The starting design was a 112-residue nanobody, seated across strands and a neighbouring helical surface of its target, an Arm DNA-binding domain-containing protein from Muribaculaceae (possibly just one domain of it). Every structure and binding effect described here was computed, not measured.

Target sequence: MSKSTLKIRFFLRRNHVYADGTCCIMTRITINGENTNFSSKLNVNPKLWDTKQGKVSGKSKVATELNGLMSDMESSIRQMYFDSTTVRDSRYSLKK

Starting nanobody: EVQLVESGGGLVQAGGSLRLSCVASGIDIEDQIIAWYRQPPGNERDWVATIIGHLTLYADSVKGRFTVSRDNAKNTLYLQMNSLEPEDTATYYCWDLQEKIWGQGTLVTVSS

Folding the sequences together gives this model.
Amino acid sequence: MSKSTLKIRFFLRRNHVYADGTCCIMTRITINGENTNFSSKLNVNPKLWDTKQGKVSGKSKVATELNGLMSDMESSIRQMYFDSTTVRDSRYSLKK
Amino acid sequence: EVQLVESGGGLVQAGGSLRLSCVASGIDIEDQIIAWYRQPPGNERDWVATIIGHLTLYADSVKGRFTVSRDNAKNTLYLQMNSLEPEDTATYYCWDLQEKIWGQGTLVTVSS
Repeated sequence: MSKSTLKIRFFLRRNHVYADGTCCIMTRITINGENTNFSSKLNVNPKLWDTKQGKVSGKSKVATELNGLMSDMESSIRQMYFDSTTVRDSRYSLKK
Repeated sequence: EVQLVESGGGLVQAGGSLRLSCVASGIDIEDQIIAWYRQPPGNERDWVATIIGHLTLYADSVKGRFTVSRDNAKNTLYLQMNSLEPEDTATYYCWDLQEKIWGQGTLVTVSS
């Protein structure tokens, strides 16, 4: 019985720097091993980016706001995925 | 500047079909995650379907009956709704997850 998987990760598009010195924060969505990348429509100074944690460093207003927006996006995708899966035993049992 | 406009709603008998359209402007839909939601009368807005990359995702209540697709040349997302039931009666909205905008909605009424 295969298990469906979802991974969501944020990273910077470092090969393009805007005039204000910021880079786009990208969202990588992996479902069952297949990757898709989307722009988060958020930009950040790359010096503030924590690559290992996939988030903006520190507790500044900018970091709090950007990390909050990223978390909201992740939660929306996870909820859609959760609602879509047919492999959940309790939900599957009830619908049969 | 960014707008989503739904159309194609109407009155249909149970068992019938409708195709909804969501036309985007100010963005290219191929770069977006745009989802279909619906709000039944007197109820909360519920997620229906979306496309992420090559994968289509559907709420359990519509699987096998609804198909989401997009036409990048027309910058349009579609929801093909088959085998409609009275419980599918709702205002249907599209929502852009990245831009955080809603369309104005299109009403679907399914009569028994």

Numbering runs sequentially along each chain, without an antibody numbering scheme. The nanobody's Tyr37, Trp47, Thr50 and Trp95 gathered around the target's helical Met80, and its Leu57 and Lys63 met target Ser84. Binder residues Ile33, Ile52 and Gln98 lay against the target's strand residue Phe38, while Gln32 and Glu99 made polar contacts with target Lys41.

Each candidate carried two swaps in the nanobody and was compared with the template, the best design up to that point.

## Candidate 1: positions 52 and 58

The first swaps were Ile52→Val and Tyr58→Ser, both in CDR2. Ile52 had packed against the target's Ile29 and Phe38, while Tyr58 only grazed its Asp83 and Ser84. The pair was predicted to be harmless, and the template stayed. Valine kept the same partners and serine remained peripheral, suggesting that the lost bulk was dispensable.

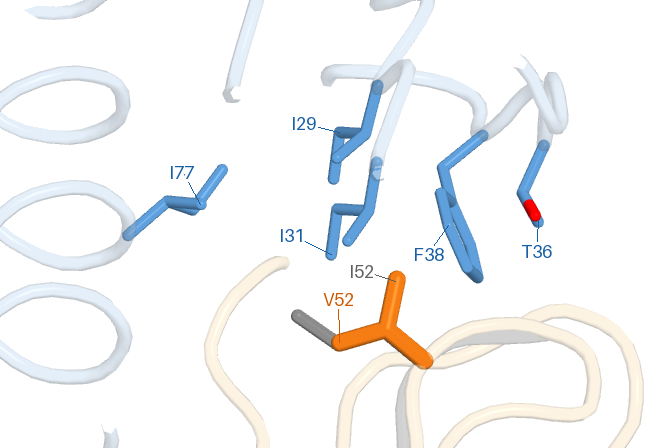
Ile52→Val near target Ile29 and Phe38, with the old side chain gray, the new one orange and target residues blue. Dashes in these pictures mark polar contacts in a single prediction; a bond that most other predictions lack is treated as absent in the text.

## Candidate 2: positions 52 and 57

Ile52→Leu altered the contact with target Ile29 and Phe38, and Leu57→Ser replaced a CDR2 residue resting on target Ser84. This candidate underperformed badly in silico and was dropped. It had no reliable placement on the target. Different branching at 52 or lost hydrophobic surface at 57 could have been responsible.

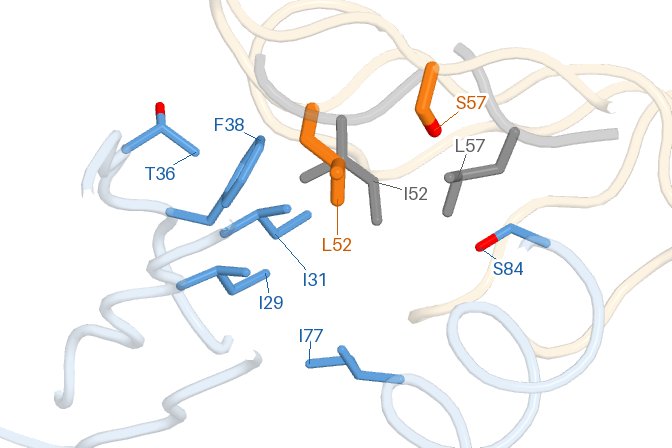
Ile52→Leu and Leu57→Ser, with target Ile29, Phe38 and Ser84.

## Candidate 3: positions 33 and 59

Ile33→Thr changed a CDR1 residue lying against target Phe38, and Ala59→Tyr a CDR2 residue that just brushed target Asp83. The predicted effect was neutral, so neither was kept. Threonine nearly lost Phe38, while tyrosine packed against the target's Asp83 and Arg88 and hydrogen-bonded to the latter. Loss and gain may have cancelled.

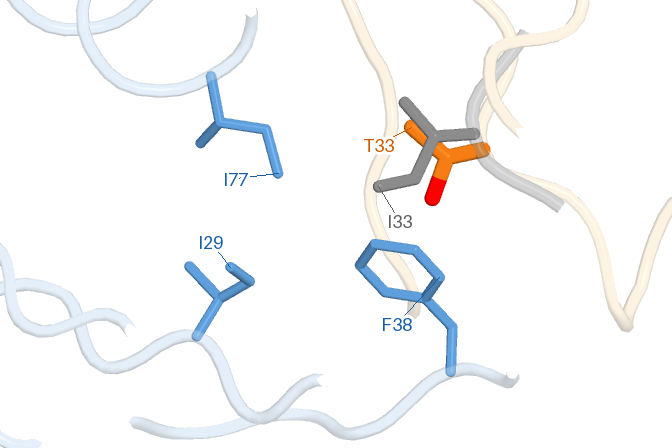
Ile33→Thr, with target Ile29, Phe38 and Ile77.

## Candidate 4: positions 32 and 57

Gln32→Leu replaced CDR1's hydrogen-bonding partner for target Lys41, and Leu57→His changed the residue against target Ser84. The predicted effect was strongly negative, and the template stood. No trustworthy pose emerged. Leucine's side chain cannot hydrogen-bond and histidine is more polar than leucine, so either swap may have been costly.

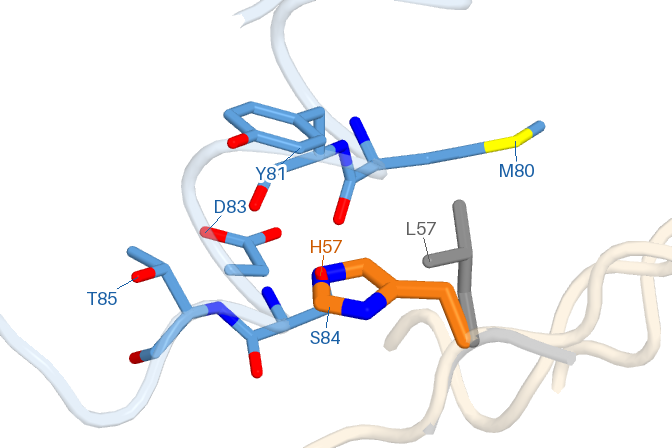
Leu57→His, overlaid on the earlier pose near target Met80, Tyr81 and Ser84.

## Candidate 5: positions 33 and 99

Ile33→Leu reshaped a contact with target Phe38, while Glu99→Tyr removed CDR3's salt bridge to target Lys41. In silico, the candidate ran level with the template and was not adopted. Leu33 kept Phe38 and also reached the target's Ile77 and Met80, and Tyr99 leaned on Lys41. Broader packing may have offset the missing charge pair.

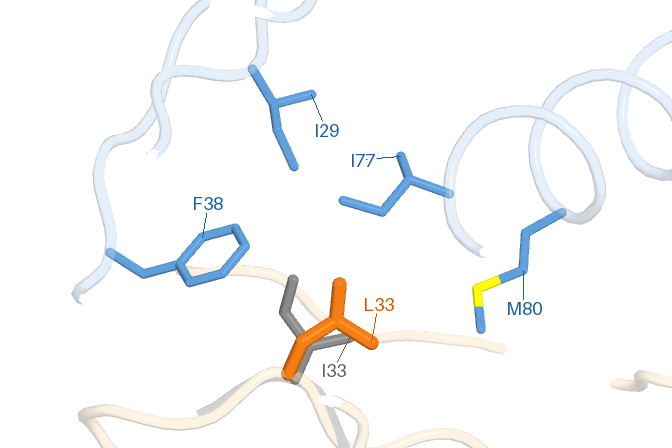
Ile33→Leu, with target Phe38, Ile77 and Met80.

## Candidate 6: positions 35 and 98

Ala35→Phe enlarged a CDR1 residue at the fringe of target Met80. Gln98→Val replaced a CDR3 residue that touched the target's Phe38 and Lys41 and hydrogen-bonded to its Ser39 backbone. The pair was predicted to be harmful and was discarded. Phe35 packed on Met80, and Val98 on the target's Phe38, Ser40 and Lys41, but the hydrogen bond was gone. That loss, or crowding by the new ring, may have outweighed the packing.

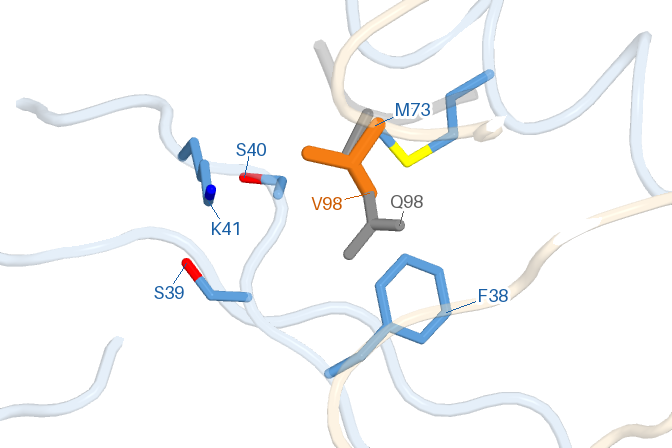
Gln98→Val, with target Phe38, Ser39, Ser40 and Lys41.

## Candidate 7: positions 59 and 100

Ala59→Pro came with Lys100→Arg in CDR3. The old residues had only skimmed the target, at Asp83 and Leu69 respectively. This candidate outperformed the template in silico and replaced it. Arg100 packed against Leu69, and although Pro59 stayed marginal, the backbone of neighbouring Tyr58 gained a hydrogen bond to target Ser84. Arginine's reach or proline's stiffening of the backbone could explain the gain.

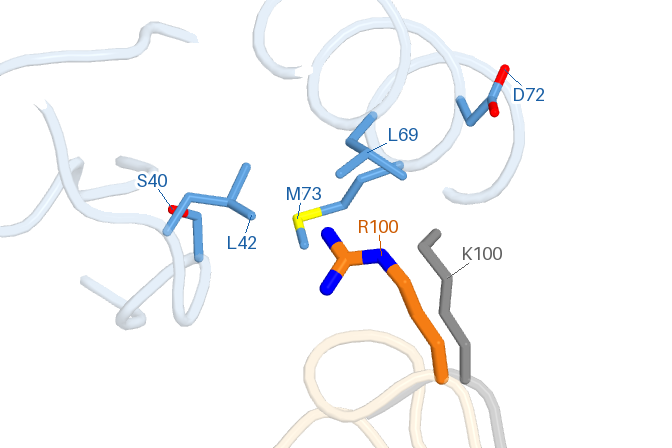
Lys100→Arg, with target Leu69, Asp72 and Met73.

## Candidate 8: positions 33 and 53

Ile33→Leu, at target Phe38, was paired with Gly53→Glu, where the CDR2 glycine scarcely met the target's Thr36 and Phe38. The predicted effect was negative, and both were set aside. Glu53 packed on Thr36, but Leu33 this time reached only Phe38. Arg100 gained a salt bridge to target Asp72, while Glu99 lost target Lys41 and Tyr58 lost its backbone hydrogen bond. The cost may have come from these indirect changes.

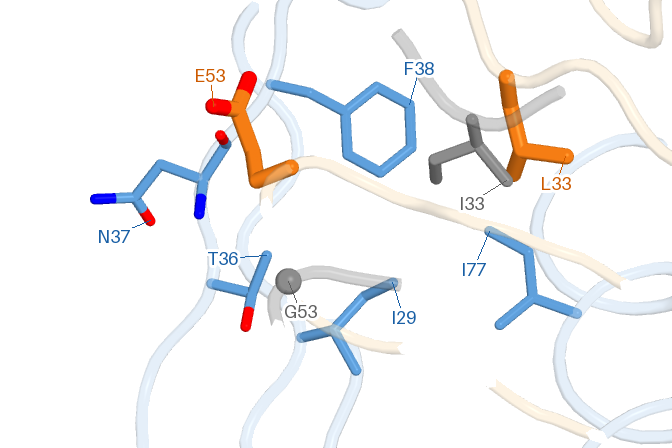
Ile33→Leu and Gly53→Glu, with target Thr36, Phe38 and Ile77.

## Candidate 9: positions 57 and 100

Leu57→Ile and Arg100→Pro altered the residues against the target's Ser84 and Leu69, respectively. The result underperformed in silico, leaving the template in place. Ile57 kept Ser84 and added target Met80, but Pro100 made no lasting contact. Losing Leu69 is a plausible cause, though isoleucine's different shape may also have mattered.

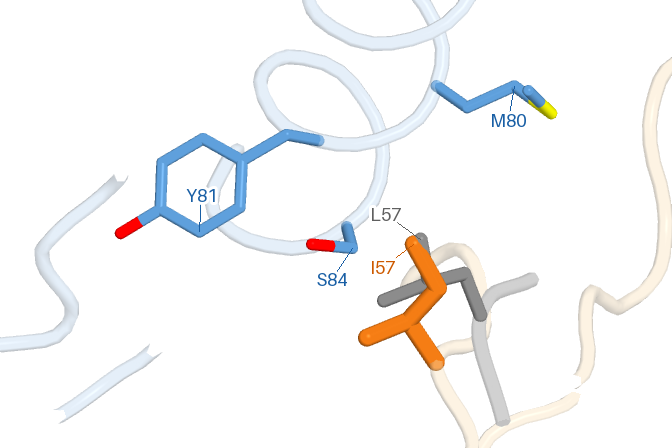
Leu57→Ile, with target Met80, Tyr81 and Ser84.

## Candidate 10: positions 57 and 59

Leu57→Asn and Pro59→Asp made CDR2 more polar, where leucine had rested on target Ser84 and proline had grazed target Asp83. They were predicted to be very harmful and went no further. The complex could not be modelled with confidence. Possibly asparagine was a poor substitute for a hydrophobic contact, or the new aspartate repelled Asp83.

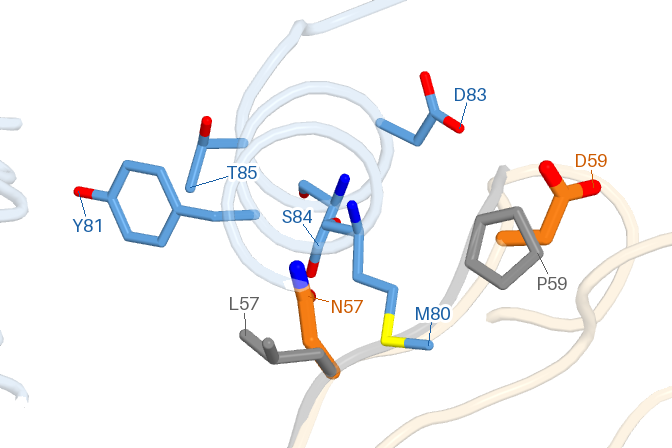
Leu57→Asn and Pro59→Asp, overlaid on the earlier pose near target Asp83 and Ser84.

## Candidate 11: positions 32 and 99

Gln32→Glu and Glu99→Asp both lay near target Lys41, which Gln32 now only brushed and Glu99 held in a salt bridge. Predicted binding hardly moved, and neither swap was retained. Both new acids formed salt bridges with Lys41. The extra pairing may have added little because charges must give up favorable contact with water to pair.

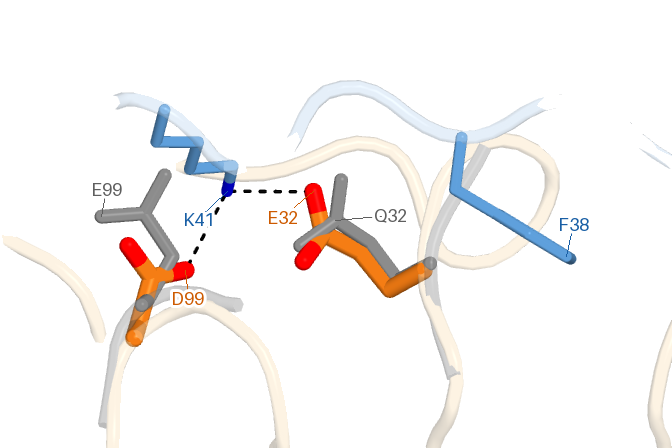
Gln32→Glu and Glu99→Asp, with target Phe38 and Lys41.

## Candidate 12: positions 57 and 100

Leu57→Phe put a ring where leucine met target Ser84, and Arg100→Val shortened the side chain on target Leu69. The candidate fell far below the template in silico and was dropped. Phe57 touched the target's Ile31 and Ser84, while Val100 had no stable partner. As with proline, a short residue at 100 gave up Leu69, and the ring may have fitted poorly despite its added contact.

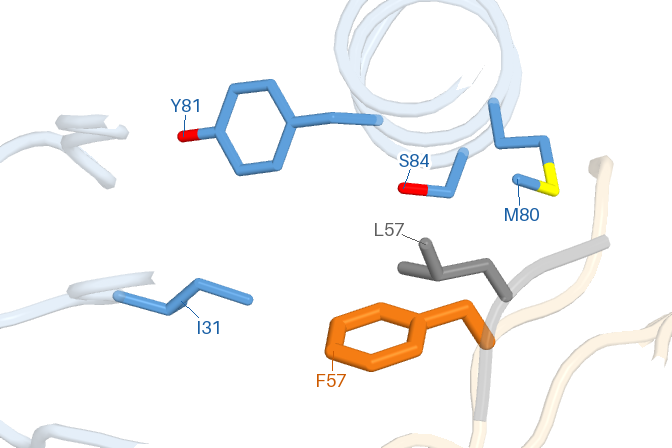
Leu57→Phe, with target Ile31, Met80 and Ser84.

## Candidate 13: positions 50 and 97

Thr50→Gly in CDR2 and Leu97→Gly in CDR3 removed side chains that packed against the target's Met80 and Ile77, respectively. The predicted effect was sharply negative, so the template remained. Gly50 made no steady contact, and Gly97 only skimmed target Met73. The glycines probably left the hydrophobic surface poorly covered, and may have loosened the backbone too.

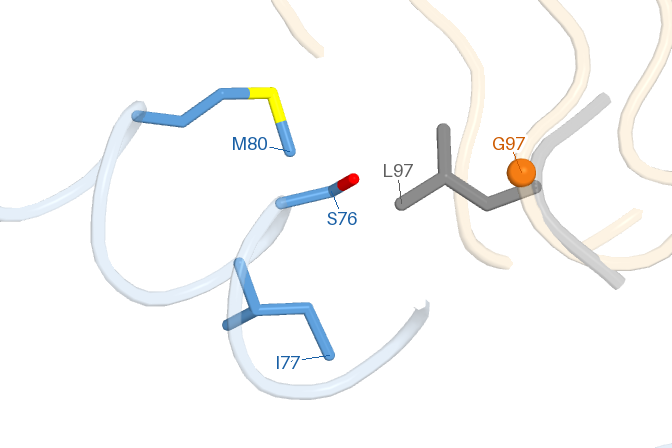
Leu97→Gly, with target Ser76, Ile77 and Met80.

## Candidate 14: positions 57 and 98

Leu57→Tyr, at target Ser84, accompanied Gln98→Asn. The glutamine had packed against the target's Phe38 and Met73 and hydrogen-bonded to its Ser39 backbone. This pair was predicted to do serious harm and was not kept. No dependable pose was found. Tyrosine may have been too bulky, or asparagine too short to reach that backbone.

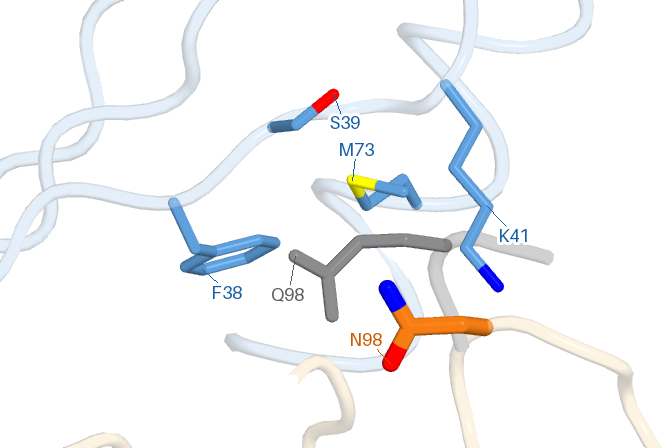
Gln98→Asn, with target Phe38, Ser39 and Met73.

## Candidate 15: positions 50 and 57

Thr50→Ser trimmed a residue on target Met80, and Leu57→Trp enlarged the one on target Ser84. The candidate underperformed by a wide margin in silico and was discarded. Its position on the target was uncertain. Another ring at 57 had coincided with a large drop, hinting at limited room, although threonine's lost methyl group could have contributed.

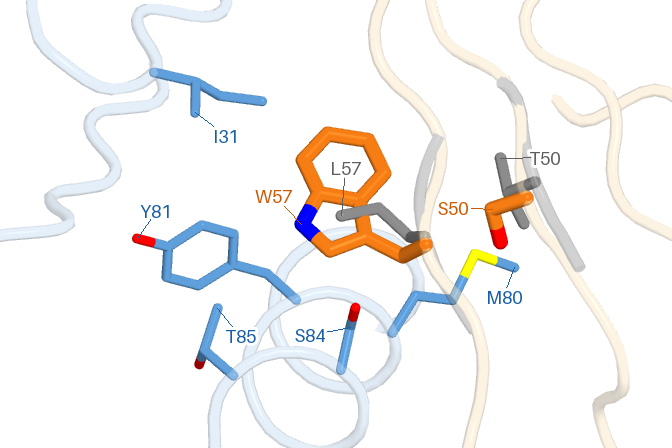
Thr50→Ser and Leu57→Trp, overlaid on the earlier pose near target Met80 and Ser84.

## Candidate 16: positions 33 and 52

Ile33→Leu and Ile52→Val changed two residues against target Phe38, the second of which also touched target Ile29. Together they were predicted to be helpful, and this became the template. Leu33 spanned the target's Phe38, Ile77 and Met80, while Val52 met its Thr36 and Phe38. Binder His54 also gained a hydrogen bond to target Glu34. Neither swap had brought a gain with earlier partners, so they may have complemented each other around Phe38.

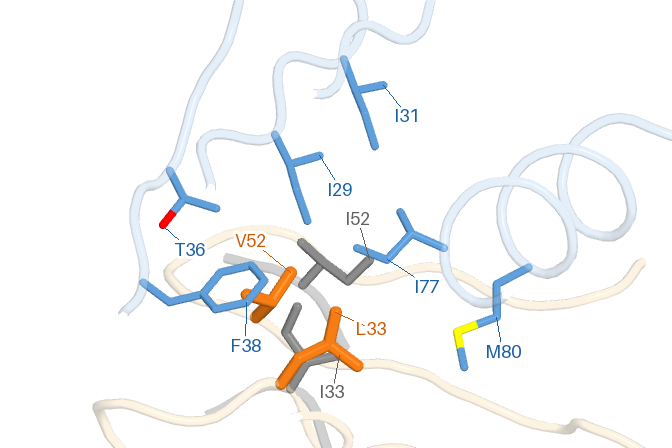
Ile33→Leu and Ile52→Val, with target Thr36, Phe38, Ile77 and Met80.

## Candidate 17: positions 31 and 58

Asp31→Tyr in CDR1 and Tyr58→Asp replaced residues with only glancing contacts, at the target's Phe38 and Ser84 respectively. The predicted effect was negative, and the template held. The new residues stayed just as marginal, but the pose shifted and binder Lys63 lost its hydrogen bond to the Ser84 backbone. Their own contacts did not explain the decline.

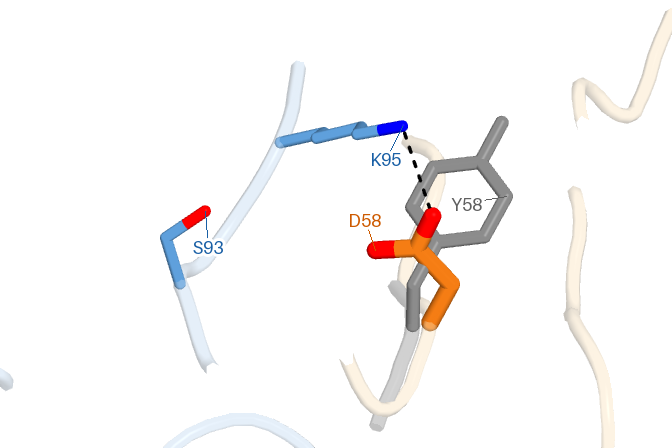
Tyr58→Asp, with target Ser93 and Lys95.

## Candidate 18: positions 29 and 53

Ile29→Val changed a binder CDR1 residue with no steady target contact, and Gly53→Glu one that grazed target Thr36. The candidate outperformed the template in silico, and both swaps were carried forward. Val29 still had no steady partner, but Glu53 packed on Thr36, binder Leu55 reached the target's Ile29, and Arg100 regained target Leu69. Because Glu53 had also appeared in an underperforming candidate, any benefit from it probably depended on its surroundings, perhaps the smaller Val52 next door.

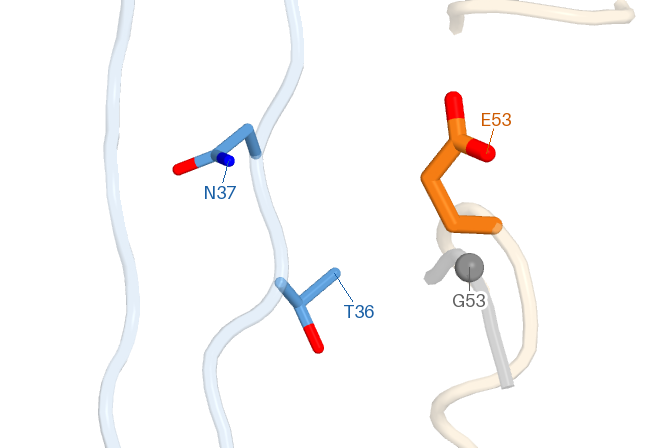
Gly53→Glu, with target Thr36 and Asn37.

## Candidate 19: positions 57 and 97

Leu57→Val shortened the residue at target Ser84, and Leu97→Tyr enlarged one nestled among the target's Phe38, Met73 and Ile77. The swaps were predicted to be highly harmful and were not adopted. The nanobody had no convincing pose. Valine may have fallen short, or tyrosine may have overfilled a space that suited leucine.

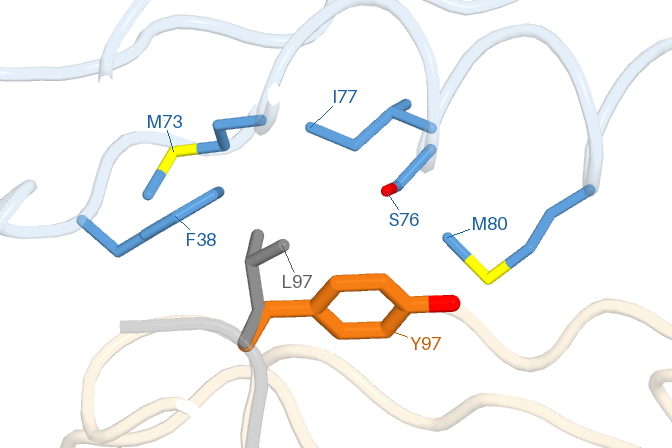
Leu97→Tyr, with target Phe38, Met73 and Ile77.

## The resulting design

Candidate 18 was the best overall, far outperforming the start in silico with a confidently predicted interface. It carried Ile29→Val, Ile33→Leu, Ile52→Val, Gly53→Glu, Ala59→Pro and Lys100→Arg.

Final nanobody: EVQLVESGGGLVQAGGSLRLSCVASGIDVEDQLIAWYRQPPGNERDWVATIVEHLTLYPDSVKGRFTVSRDNAKNTLYLQMNSLEPEDTATYYCWDLQERIWGQGTLVTVSS

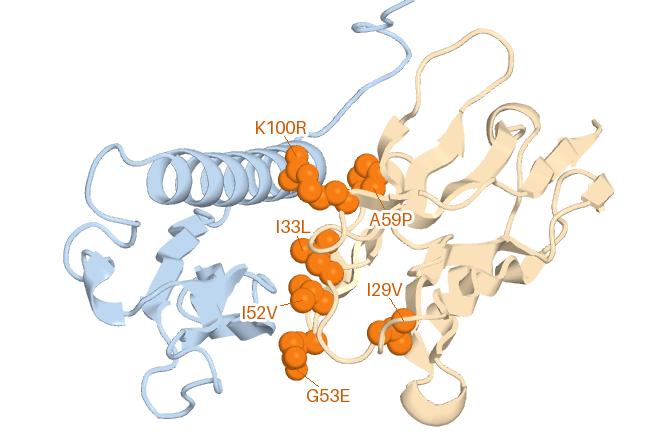
The whole final complex, with the target pale blue, the nanobody pale orange and the changed side chains as orange spheres.

## What this target wants

The predictions favored close hydrophobic coverage of the target's Phe38, Met73, Ile77 and Met80. Leucines at binder positions 33 and 97 bridged strand and helix, with Val52 on Phe38 and Trp47, Thr50 and Trp95 around Met80. Binder Leu55 covered the target's Ile29, Ile31 and Thr36.

Around that core, the favored design kept Gln98 and Lys63 for hydrogen bonds to the target backbone at Ser39 and Ser84, and a long arginine at 100 to reach target Leu69. Glu53 suited target Thr36 only in some settings, and extra negative charge near target Lys41 brought no predicted gain.

Above all, the predictions favored leucine at binder position 57: every candidate that replaced it underperformed, usually by a lot. They also argued against shrinking Thr50, replacing Leu97 with glycine or tyrosine, and shortening Gln98 or Arg100. Since swaps always came in pairs, these preferences remain inferences about the individual positions.